Mutations in a minibinder against ribosome-binding factor A

The binder covers one face of a helix in ribosome-binding factor A from Corynebacterium urealyticum, along with an adjoining loop and strand. All structures and outcomes here are computed, with each change in binding reflecting how a structure prediction model rates the interface.

Target: MADNARAARMAKRIQQIVAVAIEREIKDPRLEYVTITDTRMTGDLHDASVFYTVRGASIDEEPDVPLAAAALESAKGQLRKIVGDQLSVRFTPTLSFVHDTVPEASAHMEKLLAEARAKDEAVRAQAAQAKPAGEANPYKERN

Starting binder, 64 residues: SYLEELIEEVRRLTQETLAVTENPEIIDFLNKLYKMFSEQPPSMFTEEKAEAFIRGLKELKRLQ

Predicted complex (target, then binder):
């Protein structure tokens, strides 16, 4: 059985190799907006799951995840060869690419939390501006 | 595994928060979050990330 520490170290090396290769060796402009975020190994060290995120070309443009996925699949063989050339192992792990939606979900949750906290603070600020209870005199005469 | 327990806790808290919120943006987010934690393999997540979602969901629920 593979050692979990060894699997974790190999996964980290693969992550670094793939991230650098995508930036410097793969000549596919569809990968420009791809970032490698994590890599994990199966217990038998045969399969590596490479996690990635995709950003849009601009702040207003949604990420083109299908395009990025197609580019990664097209590069998979070349990326595995690069990994194999840089690892000293008997068997080069196969690569599978997994779109990592976790960073986007984390950012969205933080936005919703910030909005909820701001609403709560505004409600408390409005309550603090109200006259303290019991000090109003409803019978004060007017002329 | 501990990770699988954390993933299940995220799903549970998501459903609990759905039961108490009427904010459409939060509802839409929670439905997407539930789908992600139900359909993705456990290997997509880490203990640290799952724990962060648990903390965020608890606070989000309290603020509803």
């Amino acid at each position: 059985m593979a050692d979990n520490a060894r699997a974790a170290r190999m996964a980290k090396r693969i992550q670094q190799i793939v991230a650098v290769a995508i930036e410097r060796e793969i000549k596919d402009p569809r990968l420009e907006y791809v970032t490698i975020t994590d890599t994990r190994m199966t217990g038998d060290l045969h399969d590596a799951s490479v996690f990635y995120t995709v950003r849009g070309a601009s702040i207003d443009e949604e990420p083109d995840v299908p395009l990025a996925a197609a580019a990664l699949e097209s590069a998979k063989g070349q990326l595995r060869k690069i990994v194999g050339d840089q690892l000293s192992v008997r068997f080069t792990p196969t690569l599978s690419f997994v779109h990592d939606t976790v960073p986007e979900a984390s950012a969205h949750m933080e936005k919703l939390l910030a909005e909820a906290r701001a609403k709560d603070e505004a409600v408390r600020a409005q309550a603090a501006q109200a006259k303290p209870a019991g000090e109003a005199n409803p019978y004060k005469e007017r002329n | 595994s501990y990770l699988e327990e954390l993933i299940e806790e995220v799903r549970r808290l998501t459903q609990e928060t759905l039961a108490v919120t009427e904010n459409p943006e939060i509802i839409d987010f929670l439905n997407k979050l539930y789908k992600m934690f139900s359909e993705q393999p456990p290997s997509m997540f880490t203990e640290e990330k799952a724990e962060a979602f648990i903390r965020g969901l608890k606070e989000l629920k309290r603020l509803q």

The target helix offers a nonpolar stripe of Val102, Ala105, Met109, Leu112 and Leu113. The binder lays Ile26, Phe29 and Met36 from its second helix against it, with Phe53, Leu57 and Leu60 from its third. The loop between those helices reaches target Arg40 and Asp100 through Val102.

Variant 1. F29W, K49F, G56I and L63W together come out far behind the starting design in the prediction. All put bulky side chains along the target helix, where binder Phe29 had rested against Ala105, His108, Met109 and Leu112. Crowding is plausible, but the model cannot place this binder reliably, and no single mutation can be blamed.

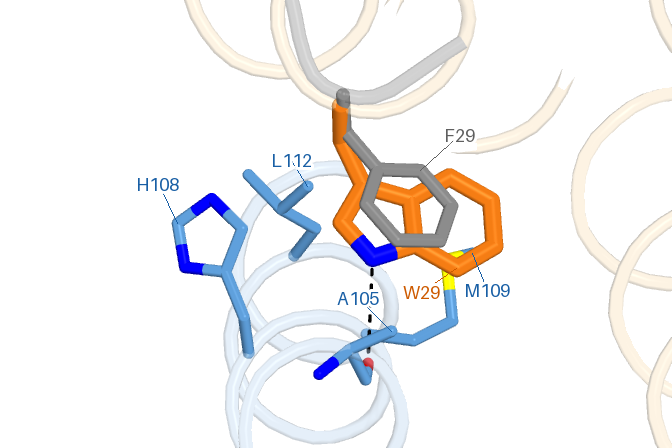
F29W near target Ala105, His108, Met109 and Leu112, with the old binder overlaid on the new pose, the old side chain gray, the new one orange and target residues blue. Only one of the repeated predictions is pictured each time, with dashes for its possible hydrogen bonds; the text goes by what most predictions agree on, which may be fewer bonds.

Variant 2. M36T comes out about level with the baseline. The binder trades methionine's packing against target Thr101, Val102 and Ala105 for a hydrogen bond to Thr101. Binder Gln40 also bonds to the backbone of target His99, so polar gains may offset the lost packing.

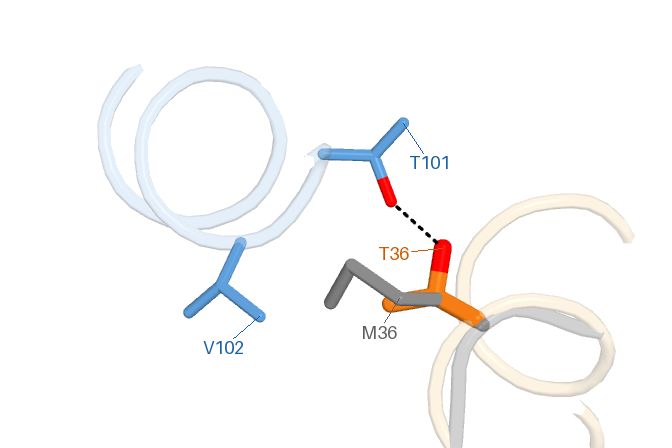
M36T beside target Thr101 and Val102, with the old binder overlaid on the new pose.

Variant 3. M36I leaves the prediction essentially unchanged. The shorter, branched isoleucine only grazes target Thr101, Val102 and Ala105, suggesting that close packing here contributes little. Met36 stays.

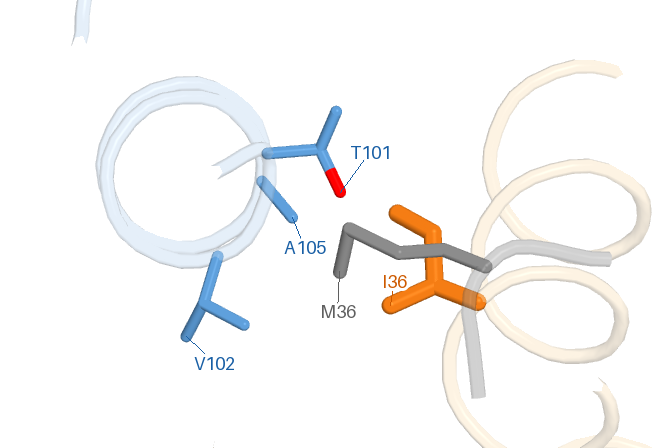
M36I beside target Thr101, Val102 and Ala105.

Variant 4. M44Y comes out ahead in the prediction and becomes the baseline. Methionine in this binder loop lay against target Asp100, Thr101 and Val102. Tyrosine packs against Val98 and Val102 and hydrogen-bonds to the His99 and Thr101 backbones and the Thr101 side chain. A ring tipped with a hydroxyl seems to suit this mix of nonpolar surface and available backbone.

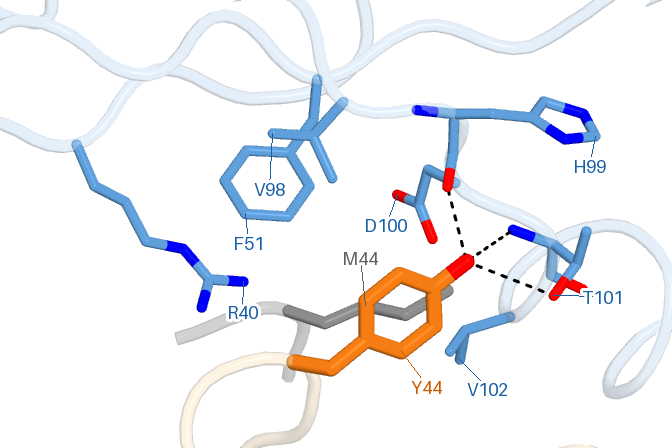
M44Y among target Arg40, Phe51 and Val98 through Val102.

Variant 5. With F29V, the design falls behind the baseline. Valine in the binder's second helix still touches target His108 and Leu112 but loses Ala105 and Met109. It is probably too short to span the helical turns that phenylalanine covers.

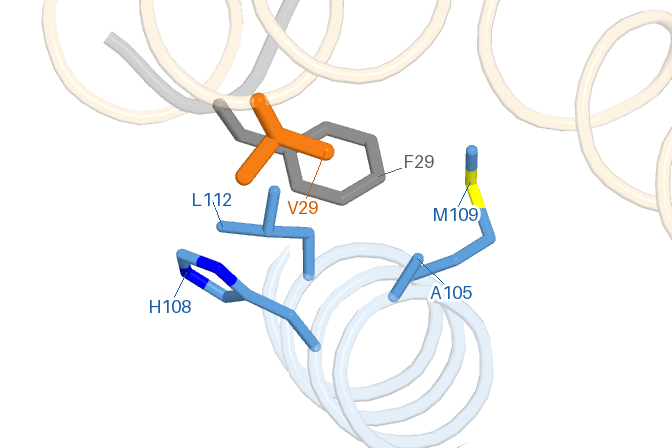
F29V facing target Ala105, His108, Met109 and Leu112.

Variant 6. E5R, D28E, S43D and K49Q come out ahead as a set, and all are carried forward. Binder positions 5 and 28 make no lasting target contact. Asp43 keeps the backbone hydrogen bond to target Arg40, and Gln49 lies against target Val102 as lysine did. A more negative charge near Arg40 might help, but the contacts do not single out a cause.

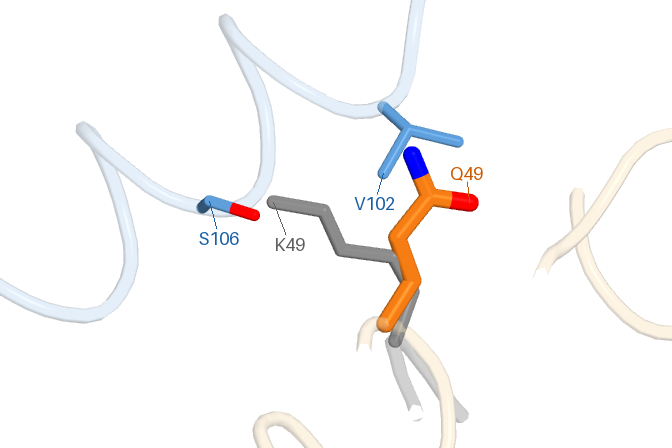
K49Q near target Val102 and Ser106.

Variant 7. The prediction puts T14I, V20I, D43S and Q49K roughly even with the baseline, and they are not kept. Both isoleucines sit in the binder's first helix, without steady target contact. Lys49 brings a positive charge near target Arg40, while binder Phe45 gains a backbone hydrogen bond to that arginine. These effects may cancel.

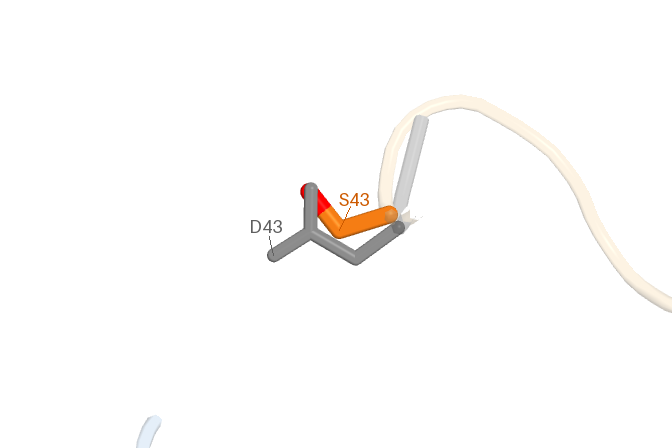
D43S in the binder loop, with no target residue near enough to draw.

Variant 8. Y44M drops far behind in the prediction. The binder loses tyrosine's packing against target Phe51, Val98 and Val102 and its hydrogen bonds to His99 and Thr101. Methionine makes only a backbone hydrogen bond to target Arg40, which supports reading Tyr44 as the loop's anchor.

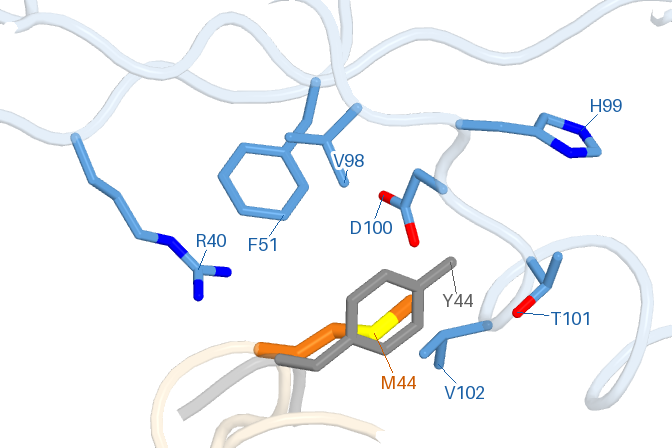
Y44M among target Arg40, Phe51 and Val98 through Val102.

Variant 9. M36N finishes about level, so the baseline stands. Asparagine hydrogen-bonds to target Thr101 in place of methionine's packing against Thr101 and Val102. As with threonine, a small polar side chain appears to be an even exchange.

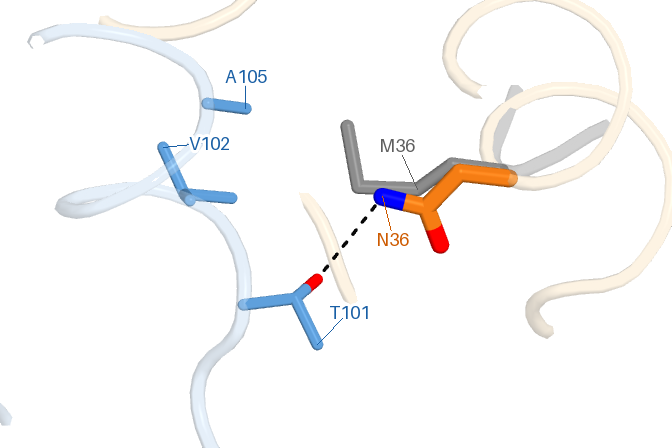
M36N beside target Thr101, Val102 and Ala105.

Variant 10. Y2R comes out slightly ahead in the prediction and joins the baseline. Neither tyrosine nor arginine at the start of the binder's first helix holds on to the target, so the contacts leave this small gain unexplained.

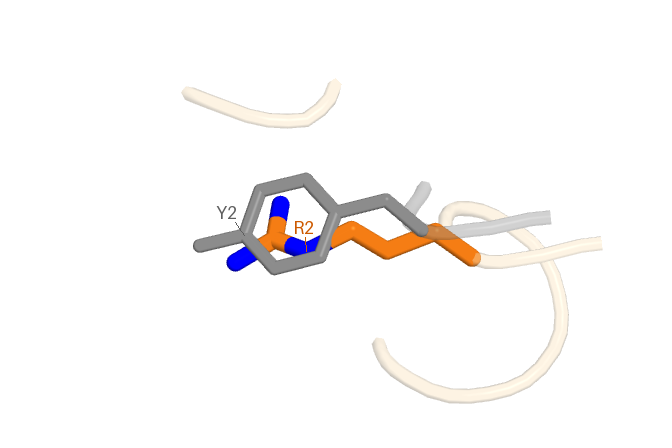
Y2R, with no target residue near enough to draw.

Variant 11. T14I alone makes no real difference to the prediction and is set aside. This first-helix position stays out of the interface with either side chain. Binder Thr46 picks up packing against target Arg40, without evident benefit.

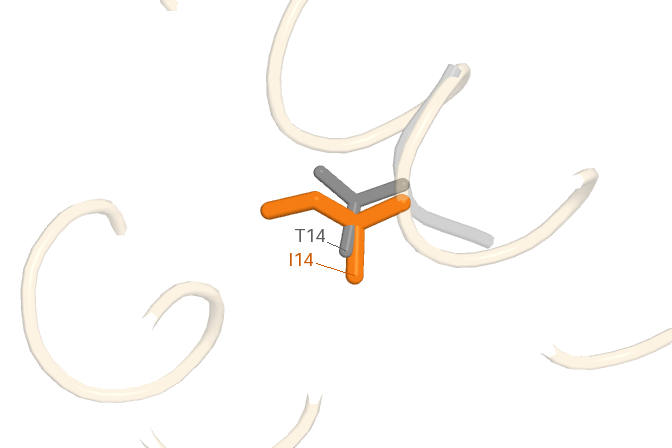
T14I, with no target residue within drawing range.

Variant 12. Combining F29T, L33R, Y44I and L60I leaves the design far behind. The binder gives up the Phe29 and Tyr44 rings, gains a charge near target Ala105 and Met109, and reshapes the side chain that met target Leu112 and Leu113. No dependable pose emerges. Earlier variants make the lost rings likely contributors, though their shares cannot be separated.

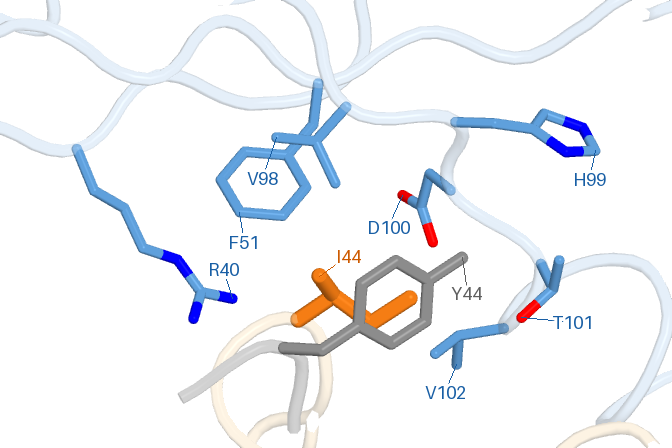
Y44I with target Arg40, Phe51 and Val98 through Val102.

Variant 13. Q49L comes out far behind in the prediction. Leucine in the binder's third helix still touches target Val102, but nearby contacts change. Binder Met36 loses Val102, and Tyr44 loses target Val98 and its backbone bond to Arg40 while gaining a bond to Asp100. The cost may come from a shift in how the loop sits.

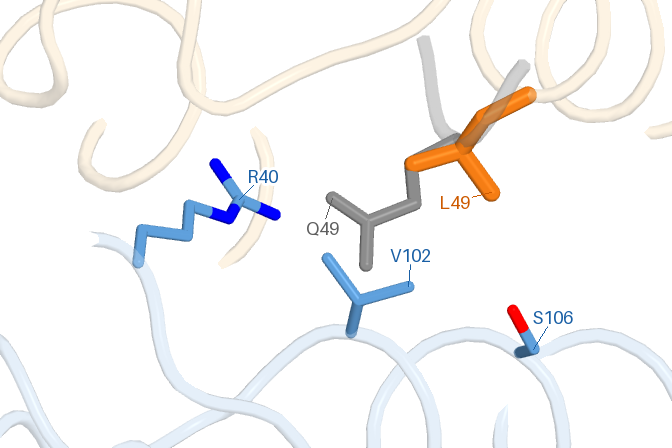
Q49L near target Arg40, Val102 and Ser106.

Variant 14. D43S comes out on a par with the baseline, which keeps Asp43. Either residue hydrogen-bonds to target Arg40 through the binder's backbone, which probably explains why removing the negative charge matters little.

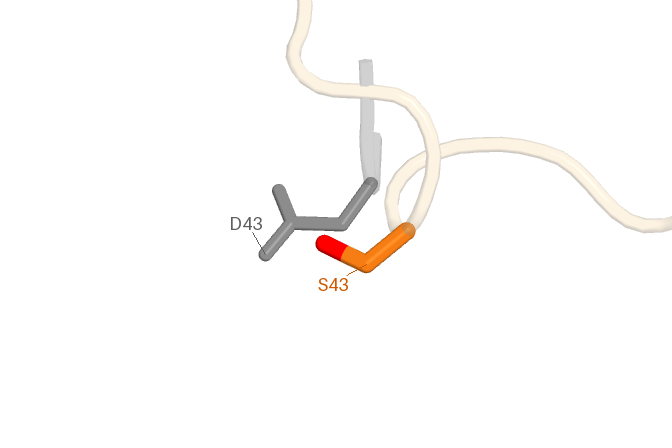
D43S, with no target residue close enough to show.

Variant 15. L33V, M36H, D43E and Q49K land far behind in the prediction. The original residues lay by target Arg40 and the stretch from Thr101 to Met109. Shortening Leu33 could loosen the binder's own packing, and histidine may fit poorly at 36, but the pose is too uncertain to tell.

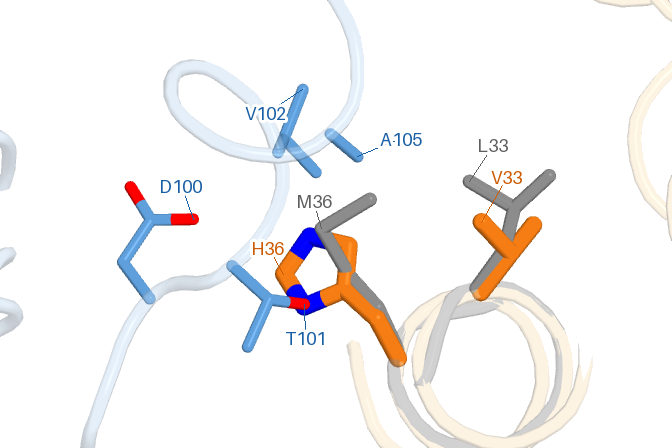
M36H and L33V near target Asp100, Thr101, Val102 and Ala105, with the old binder overlaid on the new pose.

Variant 16. The set Q15E, T17I, P42A and Q49K trails the baseline. Of these binder positions, only 49 steadily touches the target, and it stays against Val102. Binder Tyr44 loses its packing against target Val98, hinting at a disturbed loop, though the responsible mutation is unclear.

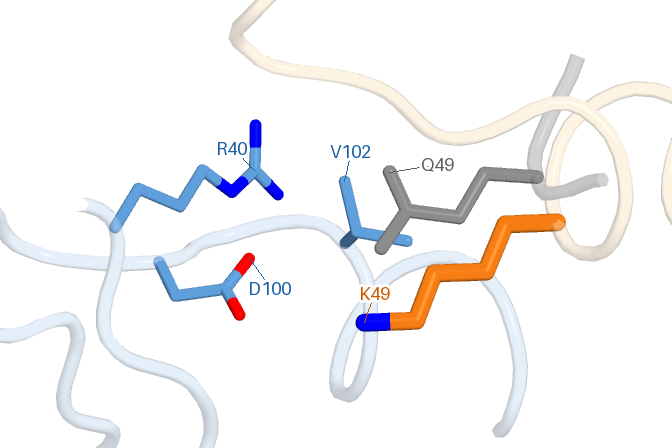
Q49K near target Arg40, Asp100 and Val102.

Variant 17. With M36Q, Y44Q, F45I and G56F, the binder comes out far behind. Its loop loses the aromatic side chains that met target Val102, and a large ring replaces the glycine that skimmed target Met109 and Leu113. Lost anchoring and crowding are both possible, but the model finds no trustworthy placement.

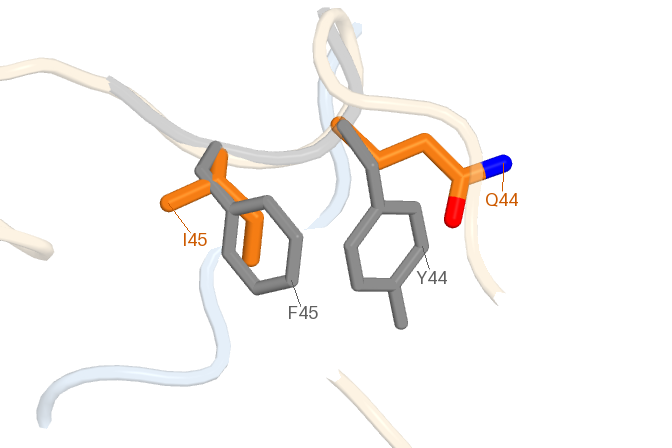
Y44Q and F45I, with the old binder overlaid on the new pose and no target residue near enough to draw.

Variant 18. Q49K by itself comes out behind in the prediction. Lysine keeps the contact with target Val102, but binder Tyr44 loses its backbone hydrogen bond to target Arg40. Neutral, polar glutamine may seat the loop better than lysine or leucine does. The level result with lysine in variant 7 suggests that its cost depends on the surrounding sequence.

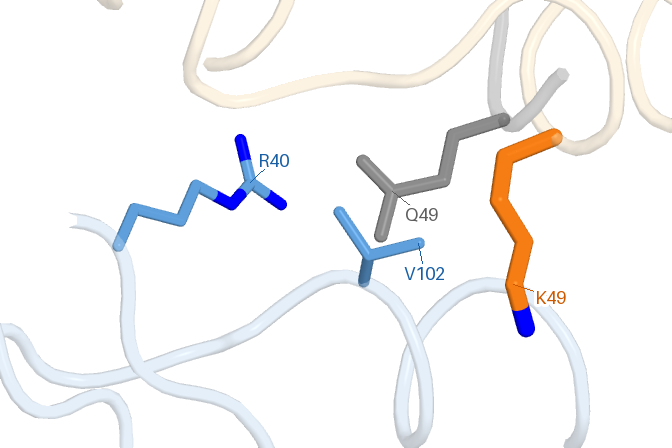
Q49K near target Arg40 and Val102.

The best design overall is variant 10, which carries Y2R, E5R, D28E, S43D, M44Y and K49Q and comes out far ahead of the start, with a confidently predicted interface.

Final binder: SRLERLIEEVRRLTQETLAVTENPEIIEFLNKLYKMFSEQPPDYFTEEQAEAFIRGLKELKRLQ

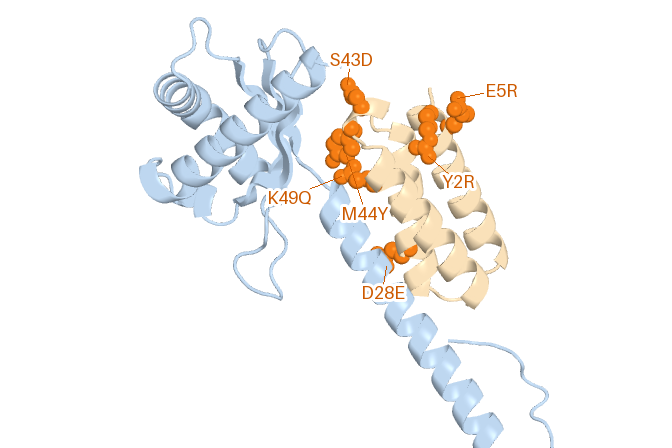
The final complex, with the target pale blue, the binder pale orange and side chains that differ from the start as orange spheres.

Against this target, the predictions favor a binder with tyrosine at 44, packing against target Phe51, Val98 and Val102 and hydrogen-bonding to His99 and Thr101. They also prefer glutamine at 49 beside that loop, and phenylalanine at 29 spanning the target helix. Binder Ile26, Phe45, Phe53, Leu57 and Leu60 cover the nonpolar stripe, and Glu59 forms a salt bridge with target Arg117, although none of these is tested alone.

Binder position 36 tolerates methionine, threonine, isoleucine or asparagine, and 43 accepts aspartate or serine. The predictions argue against removing the ring at 29 or 44 and against leucine or, in most settings tried, lysine at 49. Bulk at Gly56 also calls for caution, though that evidence comes only from combined mutations.